Fitting a nanobody to the helical surface of SdhE

A surface that mixes charged and greasy side chains poses a double problem: a binder must cover the nonpolar carbon without stranding a charge away from water. The target here, the FAD assembly factor SdhE from Gammaproteobacteria, offers such a surface, with glutamates and lysines set among leucines and isoleucines on helices and loops.

The target sequence is: MTSISKIRWQCRRGMRELDELLSSYLENKYQETSDKEKIAFNELLELSDPELVKLLLTPYQSDVPLINEMVGKIKKTKL

The starting nanobody is: EVQLQASGGGLVQAGGSLRLSCAASRSISDFFAMGWYRQAPGKQRELVASILRGGVTDYPDSVKGRFAISRDNAENTVYLQMNSLKPEDTAVYYCNTGVSIFTNFWGQGTQVTVSS

The two are predicted to dock like this:
Amino acid sequence: MTSISKIRWQCRRGMRELDELLSSYLENKYQETSDKEKIAFNELLELSDPELVKLLLTPYQSDVPLINEMVGKIKKTKL
Amino acid sequence: EVQLQASGGGLVQAGGSLRLSCAASRSISDFFAMGWYRQAPGKQRELVASILRGGVTDYPDSVKGRFAISRDNAENTVYLQMNSLKPEDTAVYYCNTGVSIFTNFWGQGTQVTVSS
Repeated sequence: MTSISKIRWQCRRGMRELDELLSSYLENKYQETSDKEKIAFNELLELSDPELVKLLLTPYQSDVPLINEMVGKIKKTKL
Repeated sequence: EVQLQASGGGLVQAGGSLRLSCAASRSISDFFAMGWYRQAPGKQRELVASILRGGVTDYPDSVKGRFAISRDNAENTVYLQMNSLKPEDTAVYYCNTGVSIFTNFWGQGTQVTVSS
């Protein structure tokens, strides 16, 4: 089980664009997402920084539709 | 490298069940995602089930409630239980594993044919 404090810490990757995207999503959308979406976000946070860059900062599409859906929501939150 | 061997396909009447197996050549416990895909003749390959490392599963509406993906880390195997099969489920079924988002491996397909 992952606490909100650990999740918030994992959003801080030391790269401004990643940190802003992840932290904005966490503070503005995460709590209203489904349990499945929460778990998927937690798994996404376990990825390496190069993997996160590819998912969030390029047009890459994962083979896992739930991940693509979540990535789309994260990108939109930055508005 | 990971080798994946899919098996369990065959001919089944509508309403029947099949269980597909995908055996991996090494441990699957740390794989980011694993999934089952299918491709019918003349159609695009589509995802029918996925499972994340954390255990979250996902299914398209066309199979939700009928198909169940699971994994057995001790046996390095991913399963697809297919119930209430329909003729439109006829396809070659492939398993895929994503060790990371950079690296995916595909198994050989196994044919599933559902007669009316």

Residues are numbered sequentially along each chain, not by an antibody scheme. Every structure here is computed, and every verdict on binding is a prediction drawn from the modelled interface rather than a measurement. Each step edits the baseline, the best design so far. At the outset, the nanobody meets SdhE with its three binding loops, CDR1, CDR2 and CDR3, and with part of its framework.

The first step combines T57A in CDR2 with G98H in CDR3, and predicted affinity rises. Binder T57 has a backbone hydrogen bond to target K36, which alanine only grazes. Histidine at 98 rests against target V64, where glycine has no lasting contact. Nearby, binder I101 and F102 find new nonpolar partners, while binder Y37 and I101 each lose a hydrogen bond. Added packing may outweigh these losses, though neither edit can be credited alone. Both enter the baseline.

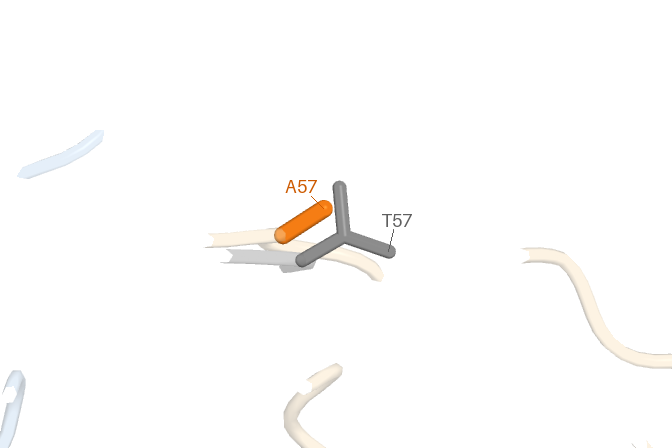
The T57A site, with no target residue near enough to draw; close-ups show old side chains in gray, new ones in orange and target residues in blue. Throughout, dashed lines are the polar contacts of just the one model drawn; some don't hold up in repeat predictions, and the text doesn't count them.

Pairing F32W in CDR1 with L52D in CDR2 is predicted to be severely damaging. In the baseline, F32 lies against target L47 and I67, and L52 against target A40 and L66. The variant cannot be placed reliably. A bulkier ring and a carboxylate in nonpolar surroundings are both plausible causes.

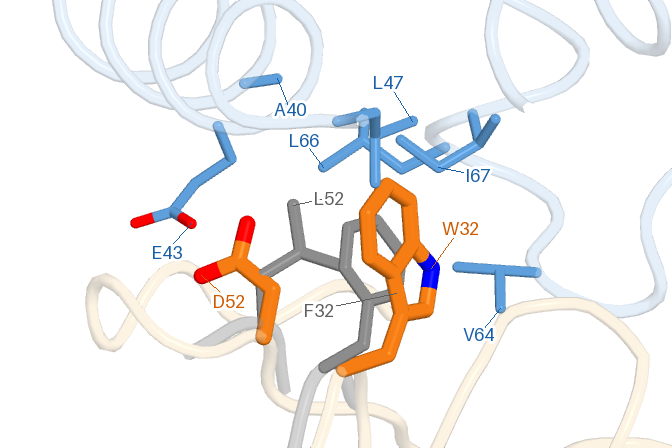
F32W and L52D, overlaid on the earlier pose, near target A40, L47, L66 and I67.

With R53Y in CDR2, predicted affinity falls. Arginine forms a salt bridge with target E43, whereas tyrosine makes only a backbone hydrogen bond to it. Contacts gained by binder Y37 and L52 apparently cannot replace the charge pair, and arginine stays.

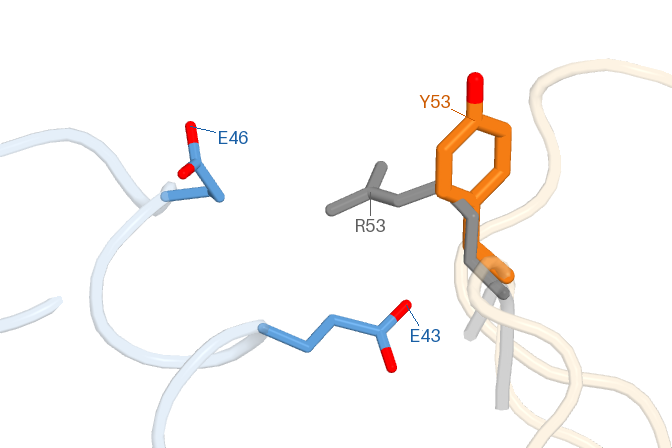
R53Y beside target E43 and E46.

V56W, also in CDR2, is expected to reduce affinity. Valine touches target K36, I39 and L66, but tryptophan keeps only K36. The rigid indole probably cannot settle between these side chains, so the larger residue ends up with fewer partners.

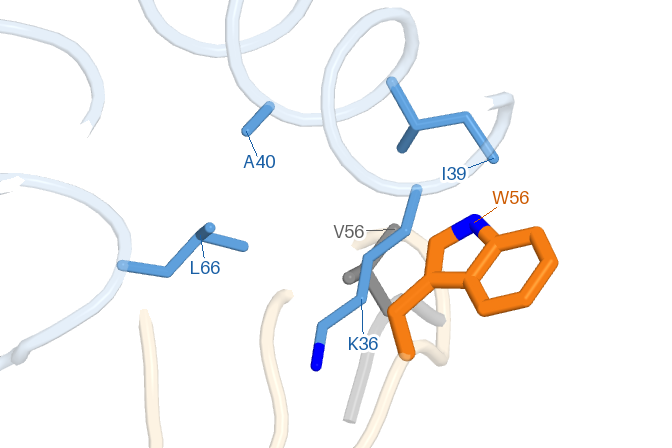
V56W among target K36, I39, A40 and L66.

The CDR3 edit F102E is predicted to be tolerated. Phenylalanine spreads over target E51, K54, L55 and Y60. Glutamate retains K54 and Y60 and forms a salt bridge with the lysine. Packing seems to be traded about evenly for charge pairing, and the baseline keeps F102.

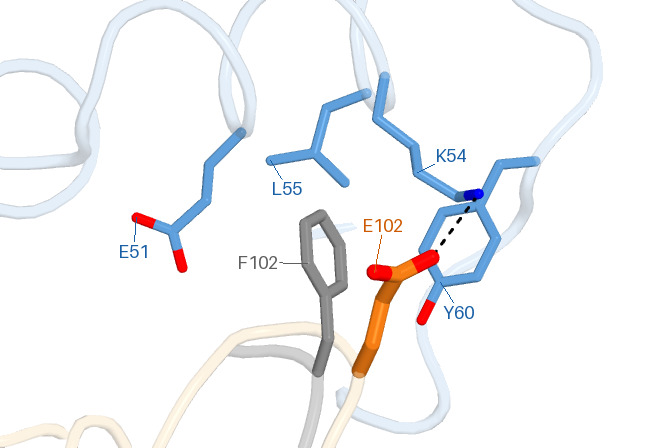
F102E facing target E51, K54, L55 and Y60.

Next door, I101K makes predicted affinity fall steeply. Isoleucine nestles among target L47, E51, L55 and I67, and the lysine variant yields no dependable binding arrangement. Although E51 offers an opposite charge, drawing an ammonium group out of water into this largely hydrophobic patch is likely too costly.

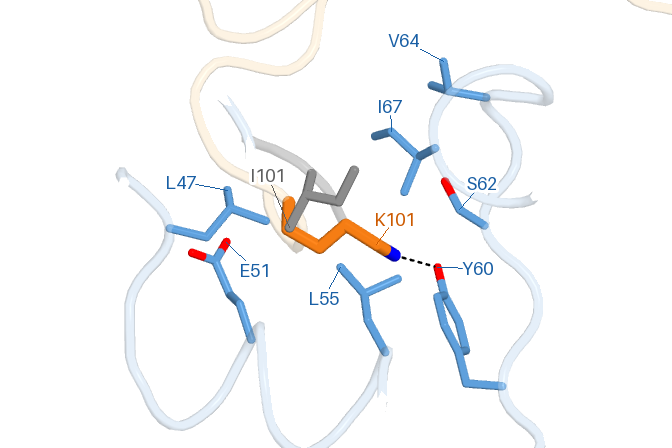
I101K with target L47, E51, L55 and I67.

I101V leaves predicted affinity essentially unchanged. Valine, one carbon smaller, holds on to target L47 and E51 but no longer reaches L55 or I67. A compact, branched hydrocarbon appears to suffice, but with no advantage to valine, isoleucine remains.

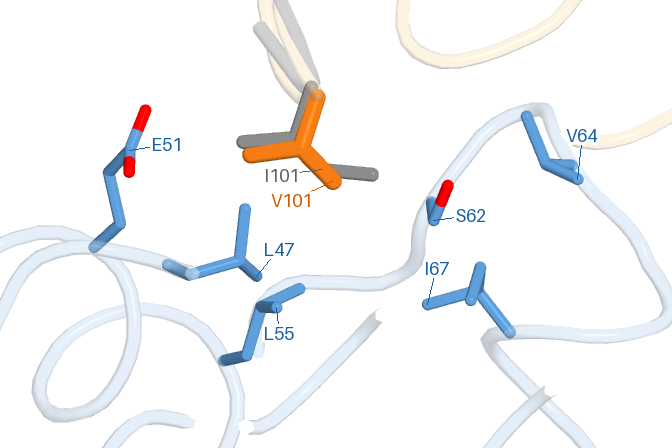
I101V near target L47, E51, L55 and I67.

In CDR1, F32L is expected to enhance affinity. Leucine keeps the contact with target L47 and gives up I67. Elsewhere, binder A33, D58 and H98 gain contacts with target V64, L66 and D63 respectively, while I101 and F102 shed some packing. The smaller side chain may let the nanobody sit closer to that stretch of the target. L32 is carried forward.

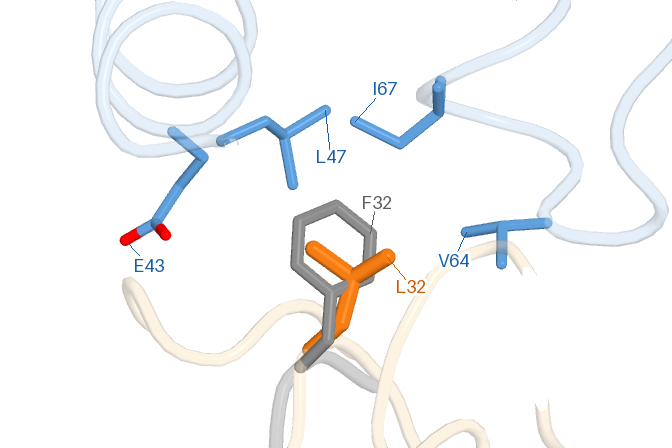
F32L alongside target E43, L47, V64 and I67.

R53Y is tried on this new baseline, and predicted affinity falls sharply. The edit removes the arginine that pairs with target E43, and this time no trustworthy complex emerges. A loss in both backgrounds suggests that the salt bridge matters.

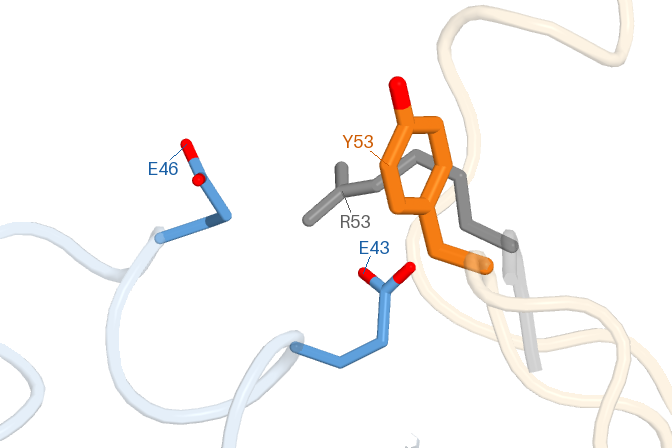
R53Y, superimposed on the earlier pose, with target E43 and E46.

Together, R53A and F102A are predicted to be damaging. A53 scarcely reaches target E43, so the salt bridge is gone. A102 only brushes target K54 and Y60, where the phenyl ring lies against E51 and K54. Both truncations remove contacts, and their shares of the cost cannot be separated.

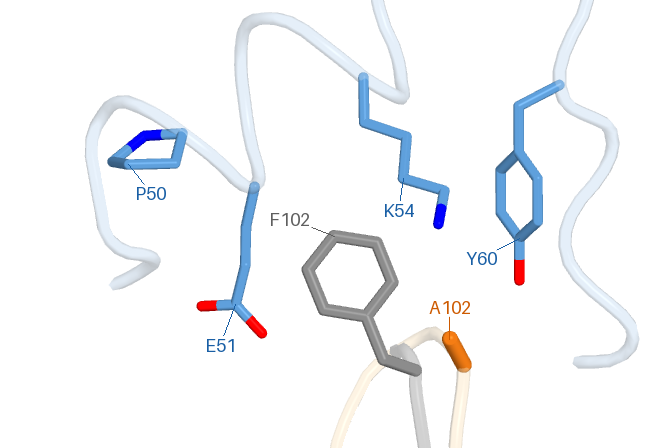
F102A opposite target P50, E51, K54 and Y60.

Predicted affinity holds steady with G54F in CDR2. The backbone hydrogen bond to target E43 survives, and the new ring lies across target I39, N42, E43 and E46, while binder L52 loses target A40. The contacts do not explain why so much added packing brings no gain. The edit is not kept.

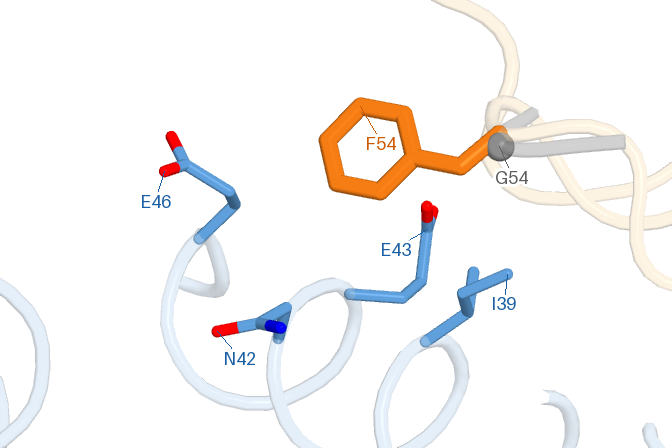
G54F with target I39, N42, E43 and E46.

The next step joins S50I in CDR2 to I101F in CDR3 and is expected to reduce affinity greatly. In the baseline, S50 just skims target P65, while I101 contacts target L47, E51 and L55 and makes backbone hydrogen bonds to E51 and Y60. The variant has no reliable placement. Crowding at either enlarged position could be responsible.

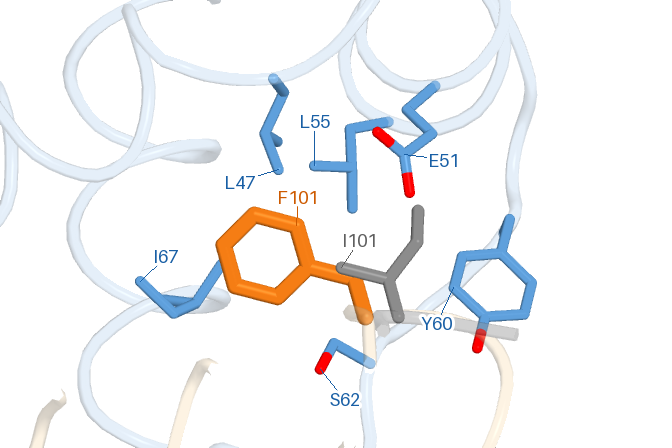
I101F amid target L47, E51, L55 and Y60.

G54A with V56L, both in CDR2, is predicted to be advantageous. Alanine preserves the backbone hydrogen bond to target E43 and adds packing against it. Leucine keeps target K36 and L66 and exchanges I39 for A40, which binder L52 releases. Binder F102 also reaches target P50. Modest additions of carbon may improve the fit along the helix, although the benefit can only be assigned to the pair. Both join the baseline.

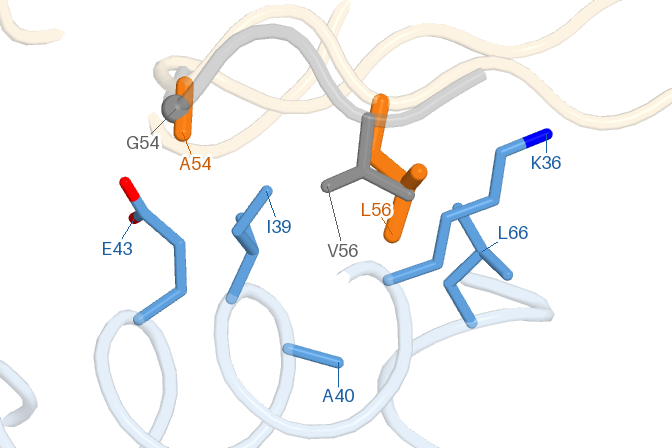
V56L and G54A beside target K36, I39, A40, E43 and L66.

When I101F is made alone, predicted affinity falls heavily. Phenylalanine still touches target E51 and L55 and adds packing on Y60, but the backbone hydrogen bond to Y60 disappears, as does the contact of binder F102 with target P50. The ring probably shifts the loop, which suggests that shape matters here as well as hydrophobicity.

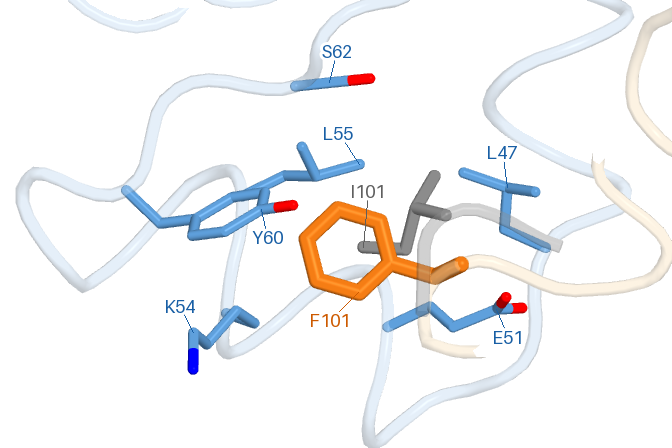
I101F next to target E51, K54, L55 and Y60.

S100Y in CDR3 is predicted to be damaging. Tyrosine, like serine, makes only glancing contact with target E51. Its neighbour I101 gains target S62, V64 and I67 but loses the backbone hydrogen bond to Y60, and binder F102 again leaves target P50. The cost seems to be indirect, arising from a repositioned loop.

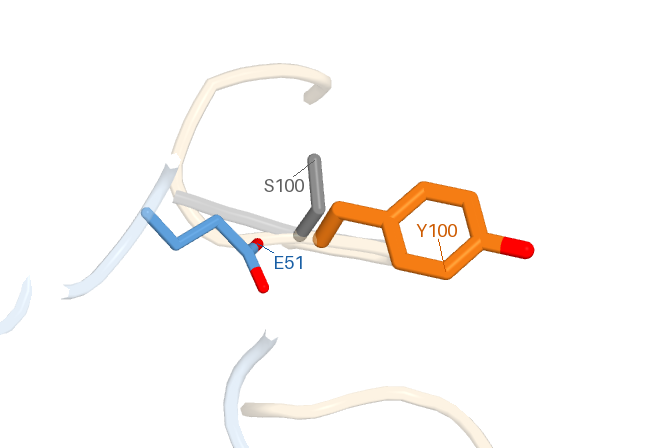
S100Y near target E51.

At the end of CDR2, D58Y makes predicted affinity rise. Aspartate touches target L66, while tyrosine covers both P65 and L66. An aromatic face plausibly suits a proline ring and a leucine better than a carboxylate does. Y58 becomes part of the baseline.

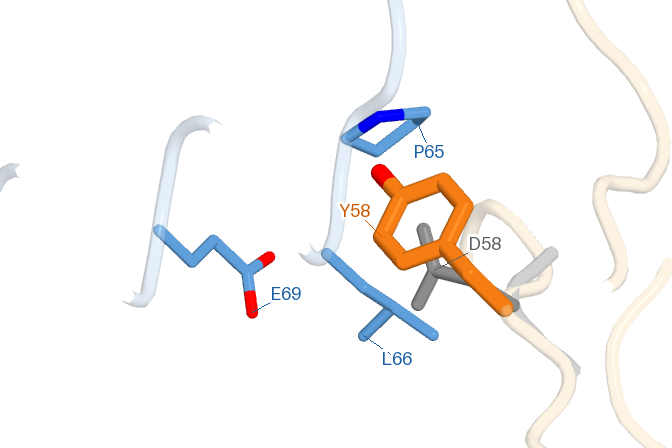
D58Y with target P65, L66 and E69.

Combining R53P with I101R is expected to reduce affinity drastically. The complex cannot be modelled with confidence. Proline removes the charge that pairs with target E43 and constrains the backbone, while arginine brings length and charge to the place where isoleucine fits against target E51, K54 and L55. Either could account for the result.

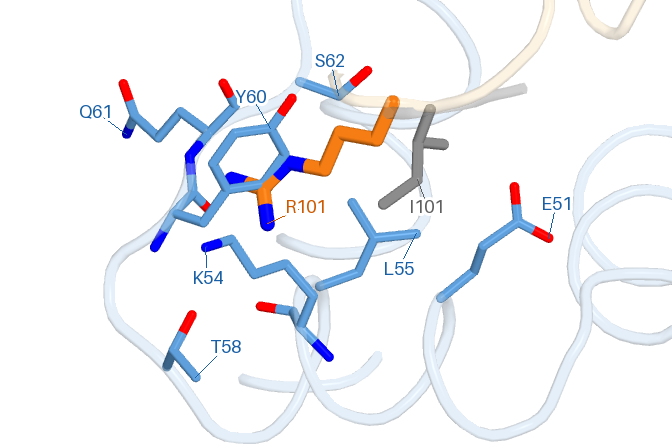
I101R, laid onto the earlier pose, among target E51, K54, L55 and Y60.

L32F with Y58D restores two starting residues, and predicted affinity falls a long way. F32 touches target L47 and I67, just as leucine does in this baseline. D58 loses target P65 and sits near the like charge of target E69. Binder I101 also loses its backbone hydrogen bonds to target E51 and Y60. Repulsion and a less well seated CDR3 may both contribute, and the result agrees with the separate gains from F32L and D58Y.

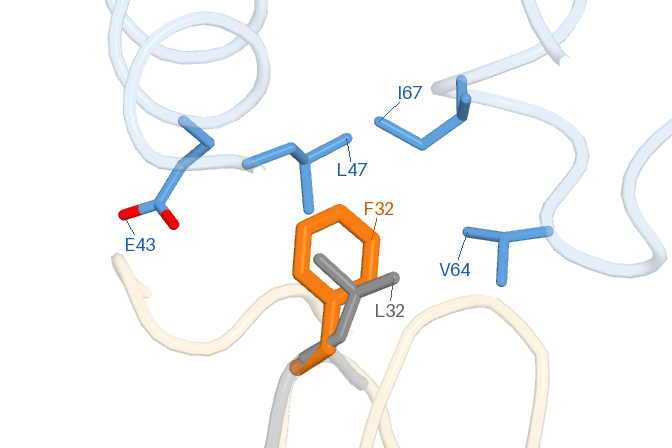
L32F beside target E43, L47, V64 and I67.

The best design overall carries F32L, G54A, V56L, T57A, D58Y and G98H. Its predicted affinity is far above that of the starting nanobody, and its interface is modelled with confidence.

Its sequence is: EVQLQASGGGLVQAGGSLRLSCAASRSISDFLAMGWYRQAPGKQRELVASILRAGLAYYPDSVKGRFAISRDNAENTVYLQMNSLKPEDTAVYYCNTHVSIFTNFWGQGTQVTVSS

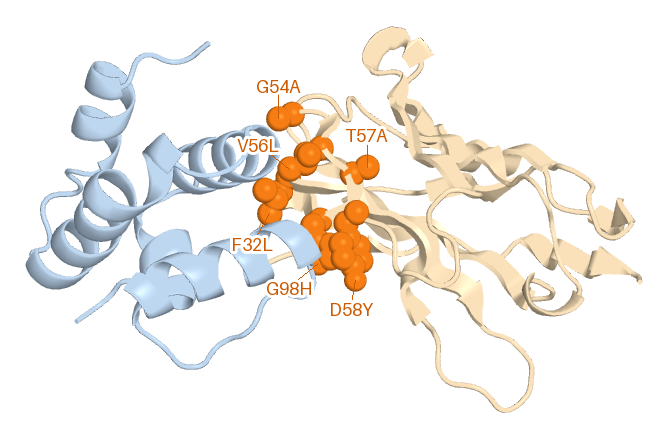
The final complex, with SdhE in pale blue, the nanobody in pale orange and side chains that differ from the start as orange spheres.

The predictions favor a binder with two anchors. One is arginine at 53, paired with target E43. The other is a compact, branched residue at 101, isoleucine or valine, beside target E51; in the best design, I101 also touches target K54 and L55 and makes backbone hydrogen bonds to E51 and Y60. Around these anchors, they favor leucine at 32 against target L47 and I67, and tyrosine at 58 over target P65 and L66. Binder A54 and L56 along the helix bearing target K36 and E43, and binder H98 on target V64, belong to favorable pairs of edits whose members remain untested alone. Positions 54 and 102 allow some latitude, accepting phenylalanine and glutamate respectively.

The predictions disfavor replacing binder R53, placing a positive charge or an aromatic ring at 101, adding large rings at 56 or 100, and leaving an acid at 58 near target E69. On this surface, modelled affinity seems to depend more on side chains of suitable size and charge than on simply adding contacts.